Scientist: The target is Gar1 from Methanococcaceae, a protein of the H/ACA RNA-protein complex, and the binder is a nanobody, numbered sequentially along its chain.

Target sequence: MGVIILKKVKLLHRTPKGKLIGITSVQPQINSFVFFKDGKKKIGKIYDIFGPANKPYVKIIPLNDSTAESALKSQEAYISNEDKKRRNKRDSGKRFGKK

Starting nanobody: QVQLQESGGGLVQAGGSLTLSCAVSGLIDSVQAVGWFRQAPGKEREFVAAIVLVVGFAYYTDSVKGRFTISRDNAKNTVFLQMNSLKPEDTAVYYCAAIQGDGDEIVIRNGGFGYWGQGTQVTVSS

Folding the sequences together gives this model.
């Protein structure tokens, strides 16, 4: 069975090159996907991690500028080991039903 | 410290629909996710669907995808399982279950469901 892990991130601001900066209390993995708190739309993916291990900052590549601005207004987001854009399959019980 | 109560089970013809409800009470602020499991006679209990309460992320087993929908009403502390296009193979006792947690990390795995309801019978006749 697969394991789903969600990690909360607070979105802080954008860099001059258009990336998002967030802060979290739990170390994420590079290339993990970041989602809006409603669970429906992807914001982007983790590009880099820096700062203290117990309070890491994350740099996120957003899907586009519009998405990045919406994400900042929402302030909260979730880092997932699952790609939620795959509504037709990754929602299956393969990760849960096989324990 | 967390109580779960299922309702909405019953007898339905193949192709029909039912909505199951899971009322959550007790230390509800500690509940991070609610799932549905089912157990048919002579079979192991299997995962059906789960929802993360704070964000509404939903996950399904393959055999119910496109037919079942898990949803929540946080104001009523209730999780629903809408079951459409029911088949005789869906006949089982359905249980809701909860994952308790209080951190910024939410982990959903089969062994993480520590609180269980008593179950509601769903019978699908051909």
């Amino acid at each position: 069975m697969g394991v789903i892990i969600l990690k909360k991130v607070k979105l802080l601001h954008r860099t001059p090159k258009g990336k998002l900066i967030g802060i979290t209390s739990v170390q994420p993995q590079i290339n993990s996907f970041v989602f809006f708190k409603d669970g429906k739309k992807k914001i982007g993916k983790i590009y880099d991690i820096f700062g203290p291990a117990n309070k890491p900052y994350v740099k996120i590549i957003p899907l586009n500028d519009s998405t990045a601005e919406s994400a900042l207004k929402s302030q909260e987001a979730y880092i997932s080991n699952e790609d939620k854009k795959r509504r037709n399959k990754r929602d299956s019980g393969k990760r849960f039903g096989k324990k | 410290q967390v109580q779960l109560q299922e309702s909405g089970g019953g007898l339905v013809q193949a192709g029909g629909s039912l909505t199951l409800s899971c009322a959550v009470s007790g230390l509800i602020d500690s509940v991070q996710a609610v799932g549905w499991f089912r157990q048919a006679p002579g079979k192991e209990r299997e995962f059906v669907a789960a929802i993360v309460l704070v964000v509404g992320f939903a996950y399904y087993t393959d055999s119910v995808k496109g037919r079942f929908t898990i949803s929540r009403d946080n104001a009523k502390n209730t999780v629903f399982l809408q079951m459409n296009s029911l088949k005789p193979e869906d006949t089982a006792v359905y249980y809701c279950a909860a994952i308790q947690g209080d951190g910024d990390e939410i982990v959903i795995r089969n062994g993480g469901f520590g609180y269980w309801g008593q179950g509601t019978q769903v019978t699908v006749s051909s």

Where do they meet?

Colleague: The nanobody's CDR3 pairs backbone to backbone with a target strand, at I4, L6 and K8. CDR2 lies against target L6, F35, K37 and Y78, among others. All structures and outcomes here are computed, not measured. Each candidate is compared with the incumbent, the best design so far.

Scientist: Take the binder substitutions Q32V and A58T together. Q32 in CDR1 has no steady contact, while A58 in CDR2 makes a backbone hydrogen bond to target K84. Do they undermine the starting design?

Colleague: No, they are predicted to build on it, and both carry forward. The pose shifts, V32 still makes no steady contact, and T58 only grazes target K40. That leaves the gain unexplained, and neither can be credited alone.

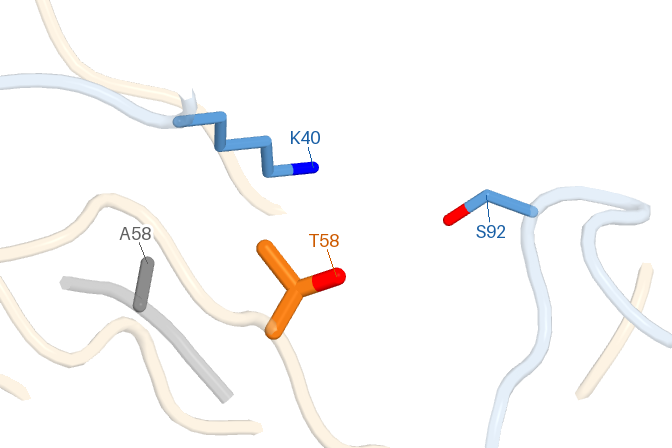
A58T near target K40 and S92, with the old side chain gray, the new one orange and target residues blue. Dashes in these pictures mark polar contacts in a single prediction; some don't hold up in repeat predictions, and the text doesn't count them.

Scientist: D104 in CDR3 bonds backbone to backbone with target K8 and hydrogen-bonds to target S25. Can D104N be regarded as beneficial?

Colleague: Yes, the prediction is beneficial, and it joins the incumbent. The neutral amide keeps the K8 bond and loses S25, while binder G56 gains a backbone bond with target K37. The benefit may lie in how the whole binder settles.

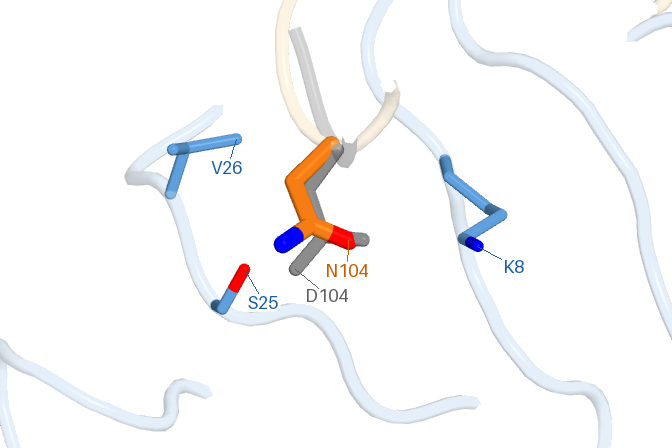
D104N with target K8, S25 and V26.

Scientist: That leaves N104 with its backbone bond to target K8. Is binding impaired by N104T?

Colleague: Yes, in the model, so asparagine stays. The bond survives, and binder F57 even gains contact with target K37. Threonine's branching might suit this loop less well, but the contacts don't show why.

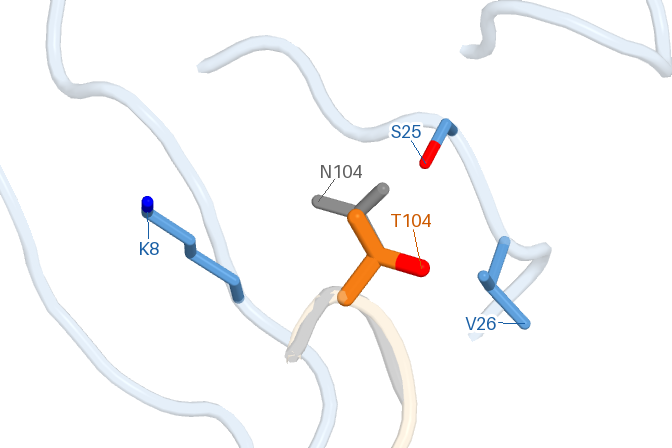
N104T with target K8, S25 and V26.

Scientist: What verdict would you give N104A, at that same partner of target K8?

Colleague: Unfavourable; predicted binding goes down. The K8 bond persists, but binder G56 loses its bond with target K37. Evidently, removing the original negative charge is only part of what asparagine offers.

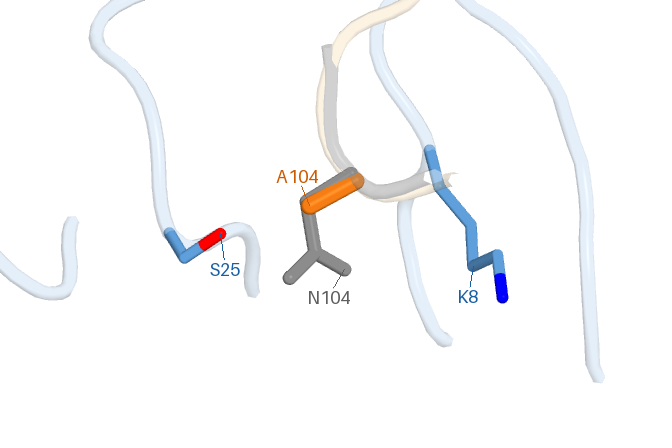
N104A with target K8 and S25.

Scientist: Y59 in CDR2 rests against target I4 and K84. Does Y59L undermine the incumbent?

Colleague: Yes, it is predicted to. Leucine touches target M1 and I4 but not K84. Binder I108 gains contact with I4, yet the G56 bond goes, as does binder F57's contact with target F35. The aromatic ring may help seat CDR2.

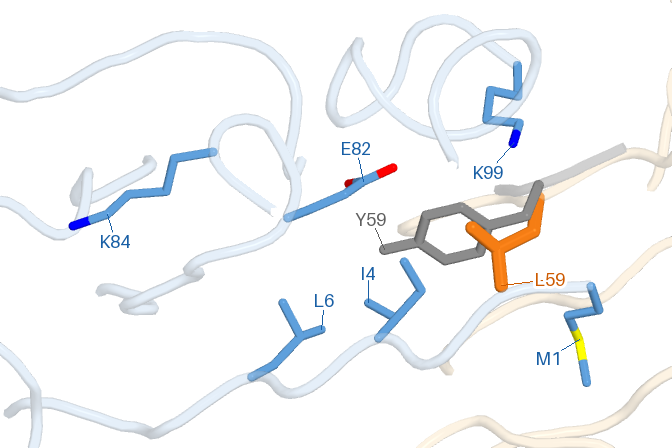
Y59L with target M1, I4, L6 and K84.

Scientist: Can Y59D, replacing the same ring against target I4 and K84, be considered beneficial?

Colleague: No, it is predicted to be strongly detrimental, with no reliable pose. Despite the nearby lysine, a short, charged side chain is probably a poor cover for hydrophobic I4. Tyrosine stays.

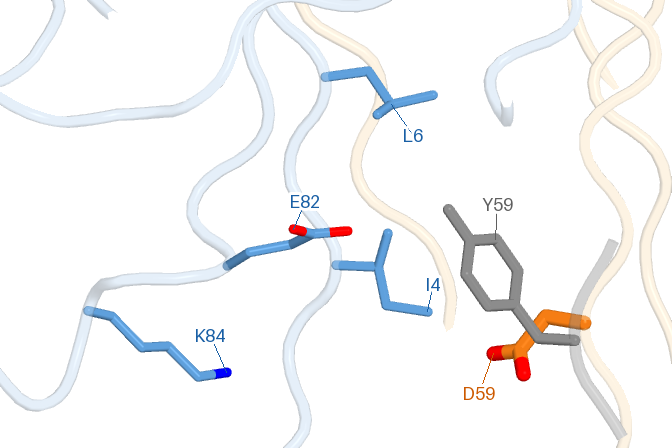
Y59D with target I4, L6, E82 and K84.

Scientist: F57 in CDR2 lies against target L6, F35 and G39, and N110 in CDR3 brushes target M1. Is binding impaired by F57G with N110Q?

Colleague: Yes, severely in the prediction. G57 just grazes target D38, Q110 still brushes M1, and binder G56 loses its bond. Stripping the ring from a hydrophobic patch is the likelier cause, though the pair doesn't isolate it.

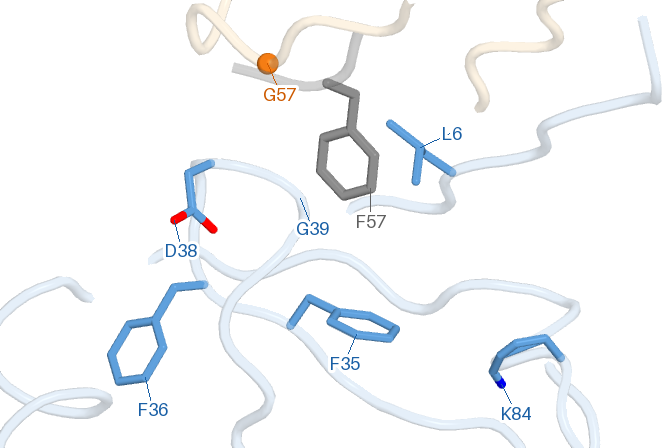
F57G with target L6, F35, D38 and G39.

Scientist: What is your verdict on F57Y with F113I? F57 covers that same patch, and F113 in CDR3 scarcely reaches target M1.

Colleague: Very unfavourable; predicted binding drops sharply, and no dependable pose emerges. The added hydroxyl may fit the patch badly, or F113 may support the CDR3 loop. Either could be responsible.

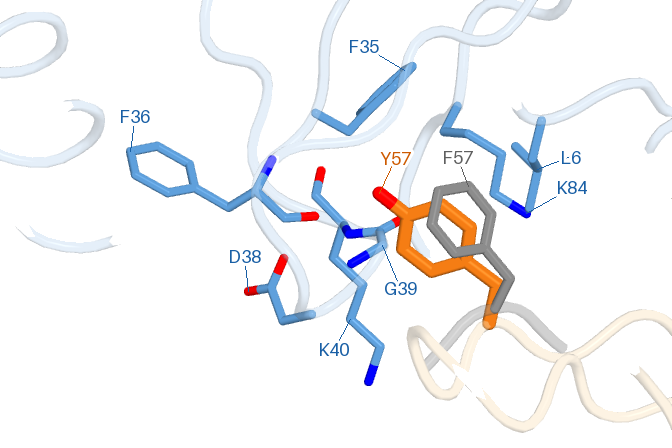
F57Y laid onto the earlier design's pose, with target L6, F35 and G39.

Scientist: Does F57I with N104D undermine the incumbent? That changes the ring on target L6, F35 and G39, and the partner of target K8.

Colleague: Yes, badly, by the prediction. The pose shifts and I57 keeps only F35. D104 retains K8 and regains target S25. Binder V54 and I108 gain packing, but the G56 bond goes. Aspartate has already fared worse than asparagine, so isoleucine needn't bear all the blame.

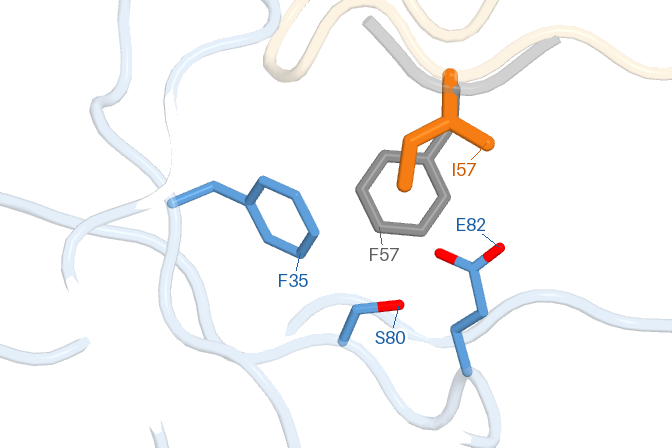
F57I with target F35, S80 and E82, the old binder laid onto the new pose.

Scientist: I108 in CDR3 packs against target M1 and bonds backbone to backbone with target I4. Is I108V beneficial?

Colleague: No, it is modelled as detrimental. Valine keeps both contacts and also packs against I4, but binder V55 and G56 both lose target K37. Shortening this side chain may alter how CDR2 sits.

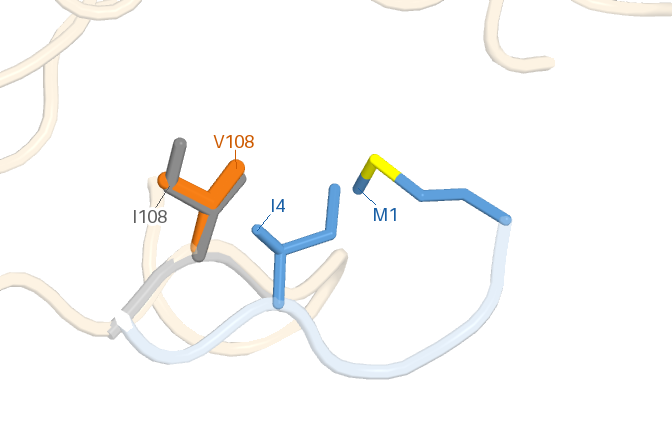
I108V with target M1 and I4.

Scientist: V54 in CDR2 makes only glancing contact with target Y78. Is binding impaired by V54D?

Colleague: Not at all; predicted binding is enhanced, and this becomes the incumbent. D54 has no steady contact, while binder I108 gains packing against target I4. A charge may suit this little-used position near a lysine-rich surface, but no salt bridge appears to confirm that.

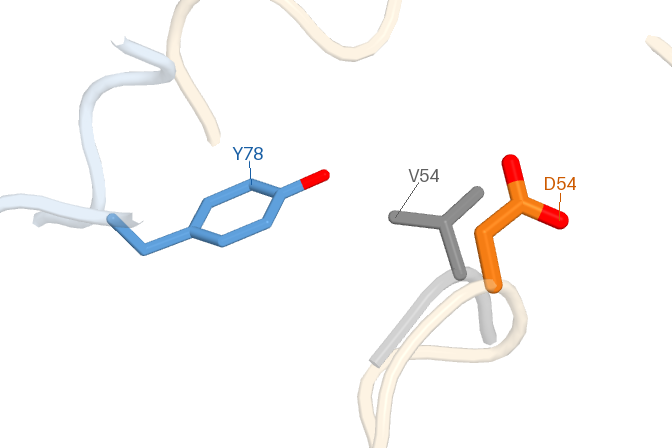
V54D with target Y78.

Scientist: I108 now packs against target M1 and I4, alongside its backbone bond. What is the verdict on I108F?

Colleague: Strongly unfavourable; computed binding falls a long way. Phenylalanine keeps the bond and packing at I4 but loses M1. A broad, flat ring probably fits this spot less well than isoleucine.

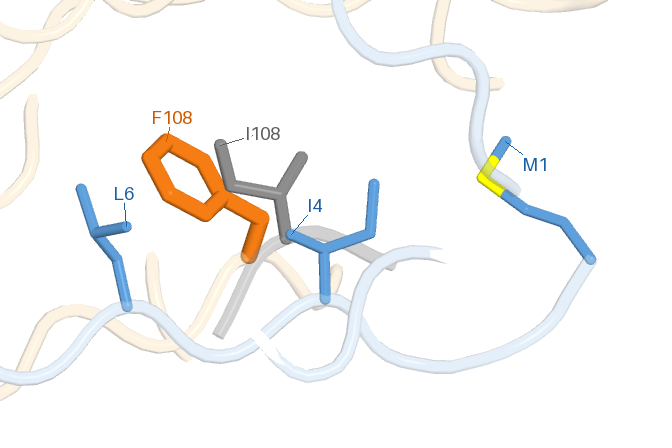
I108F with target M1, I4 and L6.

Scientist: Does I108A, at the same contact with target M1 and I4, undermine the incumbent?

Colleague: Yes, greatly; the prediction finds no convincing pose. Alanine could still offer the backbone bond, so the side chain seems to matter too, perhaps through hydrophobic packing and isoleucine's preference for strand geometry.

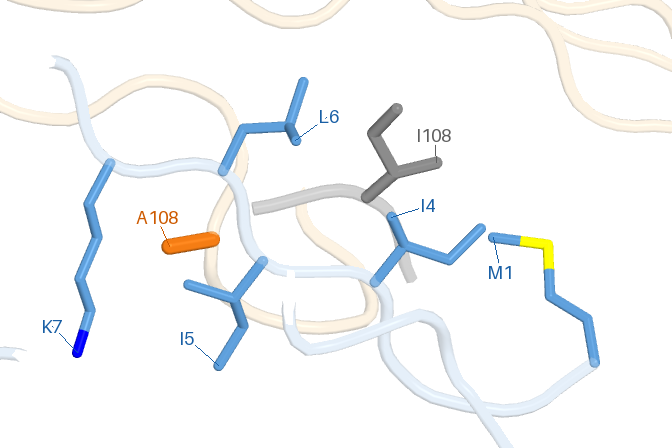
I108A laid onto the earlier design's pose, with target M1, I4 and L6.

Scientist: Can N104S with I108T be called beneficial? N104 bonds to target K8, and I108 sits on target M1 and I4.

Colleague: No, the pair is predicted to be highly detrimental, without a trustworthy pose. Threonine keeps the branching but brings a hydroxyl to a hydrophobic contact. Both positions have proved sensitive, so either may contribute.

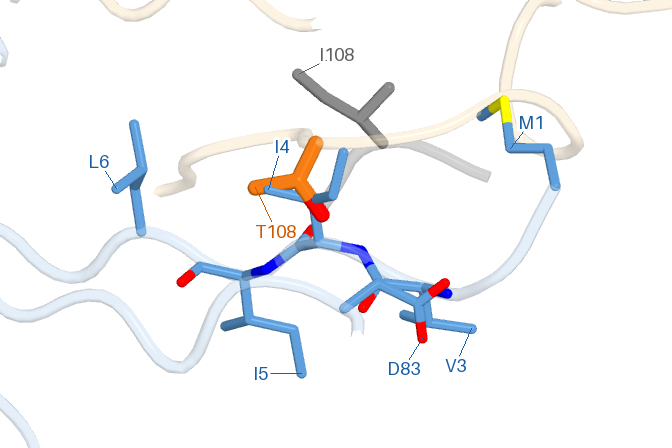
I108T laid onto the earlier design's pose, with target M1, V3, I4 and L6.

Scientist: E105 in CDR3 lies against target I5, K7 and V26. Is binding impaired by E105F?

Colleague: Yes, heavily in the model, which settles on no firm pose. Glutamate's flexible stem can lie along hydrophobic residues while its charge complements K7, with which it forms a salt bridge in the starting design. A bulky neutral ring probably cannot do both.

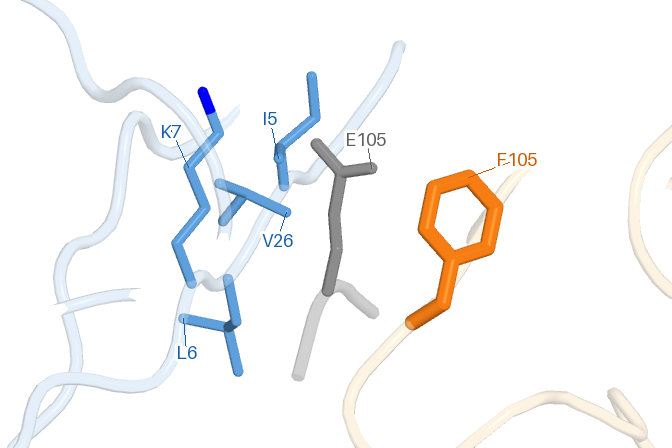
E105F laid onto the earlier design's pose, with target I5, K7 and V26.

Scientist: And your verdict on N104D with E105V, changing the partner of target K8 and the residue on target I5, K7 and V26?

Colleague: Very unfavourable; predicted binding goes far down. D104 keeps its backbone bond, packs against K8 and bonds to target S25. V105 retains K7 and V26 but loses I5. Lost reach and charge at 105 may add to the known cost of aspartate.

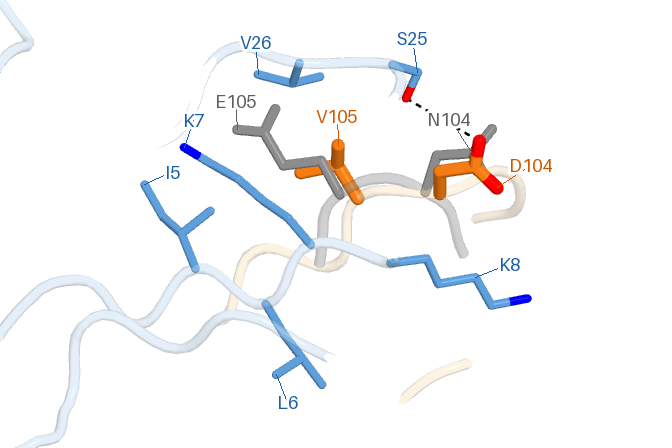
E105V and N104D with target I5, K7, K8, S25 and V26.

Scientist: V55 in CDR2 packs against target K37 and Y78. Does V55A undermine the incumbent?

Colleague: No, it is predicted to build on it, and alanine carries forward. Both contacts remain. A methyl group appears sufficient and may ease crowding, although the contacts alone don't explain the gain.

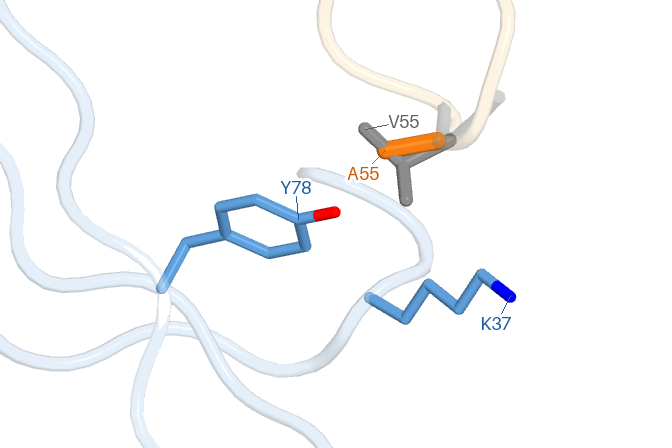
V55A with target K37 and Y78.

Scientist: In this incumbent, I108 touches target M1 and keeps its backbone bond with target I4. Can I108G be regarded as beneficial?

Colleague: No, it is modelled as severely detrimental. The binder adopts a different pose, with the G108 backbone bonding to target D48 instead. Flexible and lacking a side chain, glycine probably cannot hold the strand pairing in place.

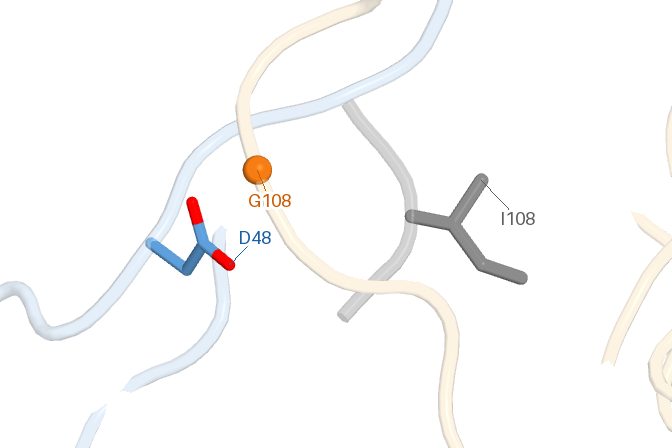
I108G with target D48, the old binder laid onto the new pose.

Scientist: G56 in CDR2 bonds backbone to backbone with target K37, and V107 in CDR3 packs against target I5. Is binding impaired by G56S with V107W?

Colleague: Yes, greatly, according to the prediction. S56 keeps its bond and adds target D38, and W107 touches target V3 as well as I5, but binder N110 loses target M1. Serine may strain the loop, or tryptophan may crowd the strand; the effects can't be separated.

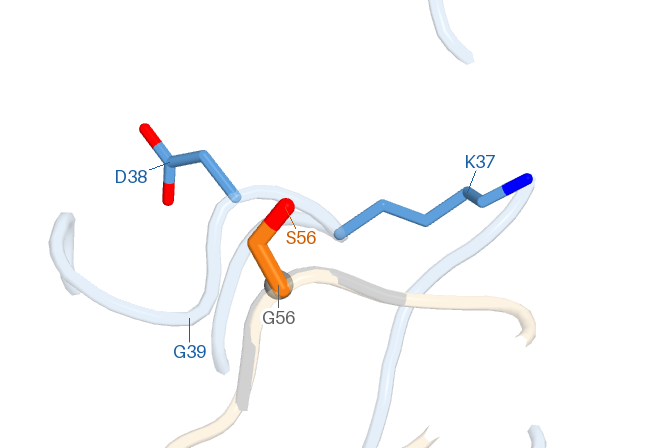
G56S with target K37, D38 and G39.

Scientist: Which design comes out best overall?

Colleague: The one carrying Q32V, V54D, V55A, A58T and D104N. It is predicted to bind far better than the start, with a confidently modelled interface.

Its sequence: QVQLQESGGGLVQAGGSLTLSCAVSGLIDSVVAVGWFRQAPGKEREFVAAIVLDAGFTYYTDSVKGRFTISRDNAKNTVFLQMNSLKPEDTAVYYCAAIQGDGNEIVIRNGGFGYWGQGTQVTVSS

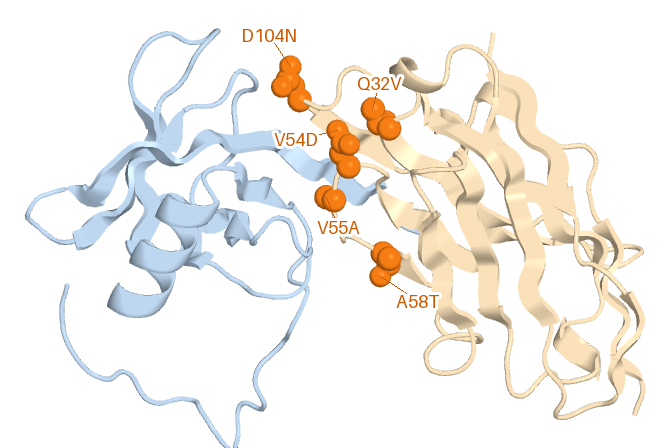
The whole final complex, target pale blue and binder pale orange, with side chains that differ from the start as orange spheres.

Scientist: So what does this target want from a binder?

Colleague: The predictions favour a CDR3 that pairs with the target strand, through the backbones of binder N104, I106 and I108 to target K8, L6 and I4. Side chains matter along that pairing. Asparagine does best of those tried at 104, and long, acidic E105 suits target I5, K7 and V26. Position 108 favours isoleucine over both smaller and aromatic replacements.

In CDR2, they favour aromatic cover: F57 on target L6, F35, G39 and Y78, though it is only ever changed in pairs, and Y59 on target I4. Small A55 suits target K37 and Y78, G56 supplies a backbone bond to K37, and peripheral position 54 prefers aspartate to valine.

Avoid charge at 59, a ring at 105 and resizing 108. Be wary of adding bulk just to gain contacts, since several candidates touch new target residues and are still predicted to bind less well.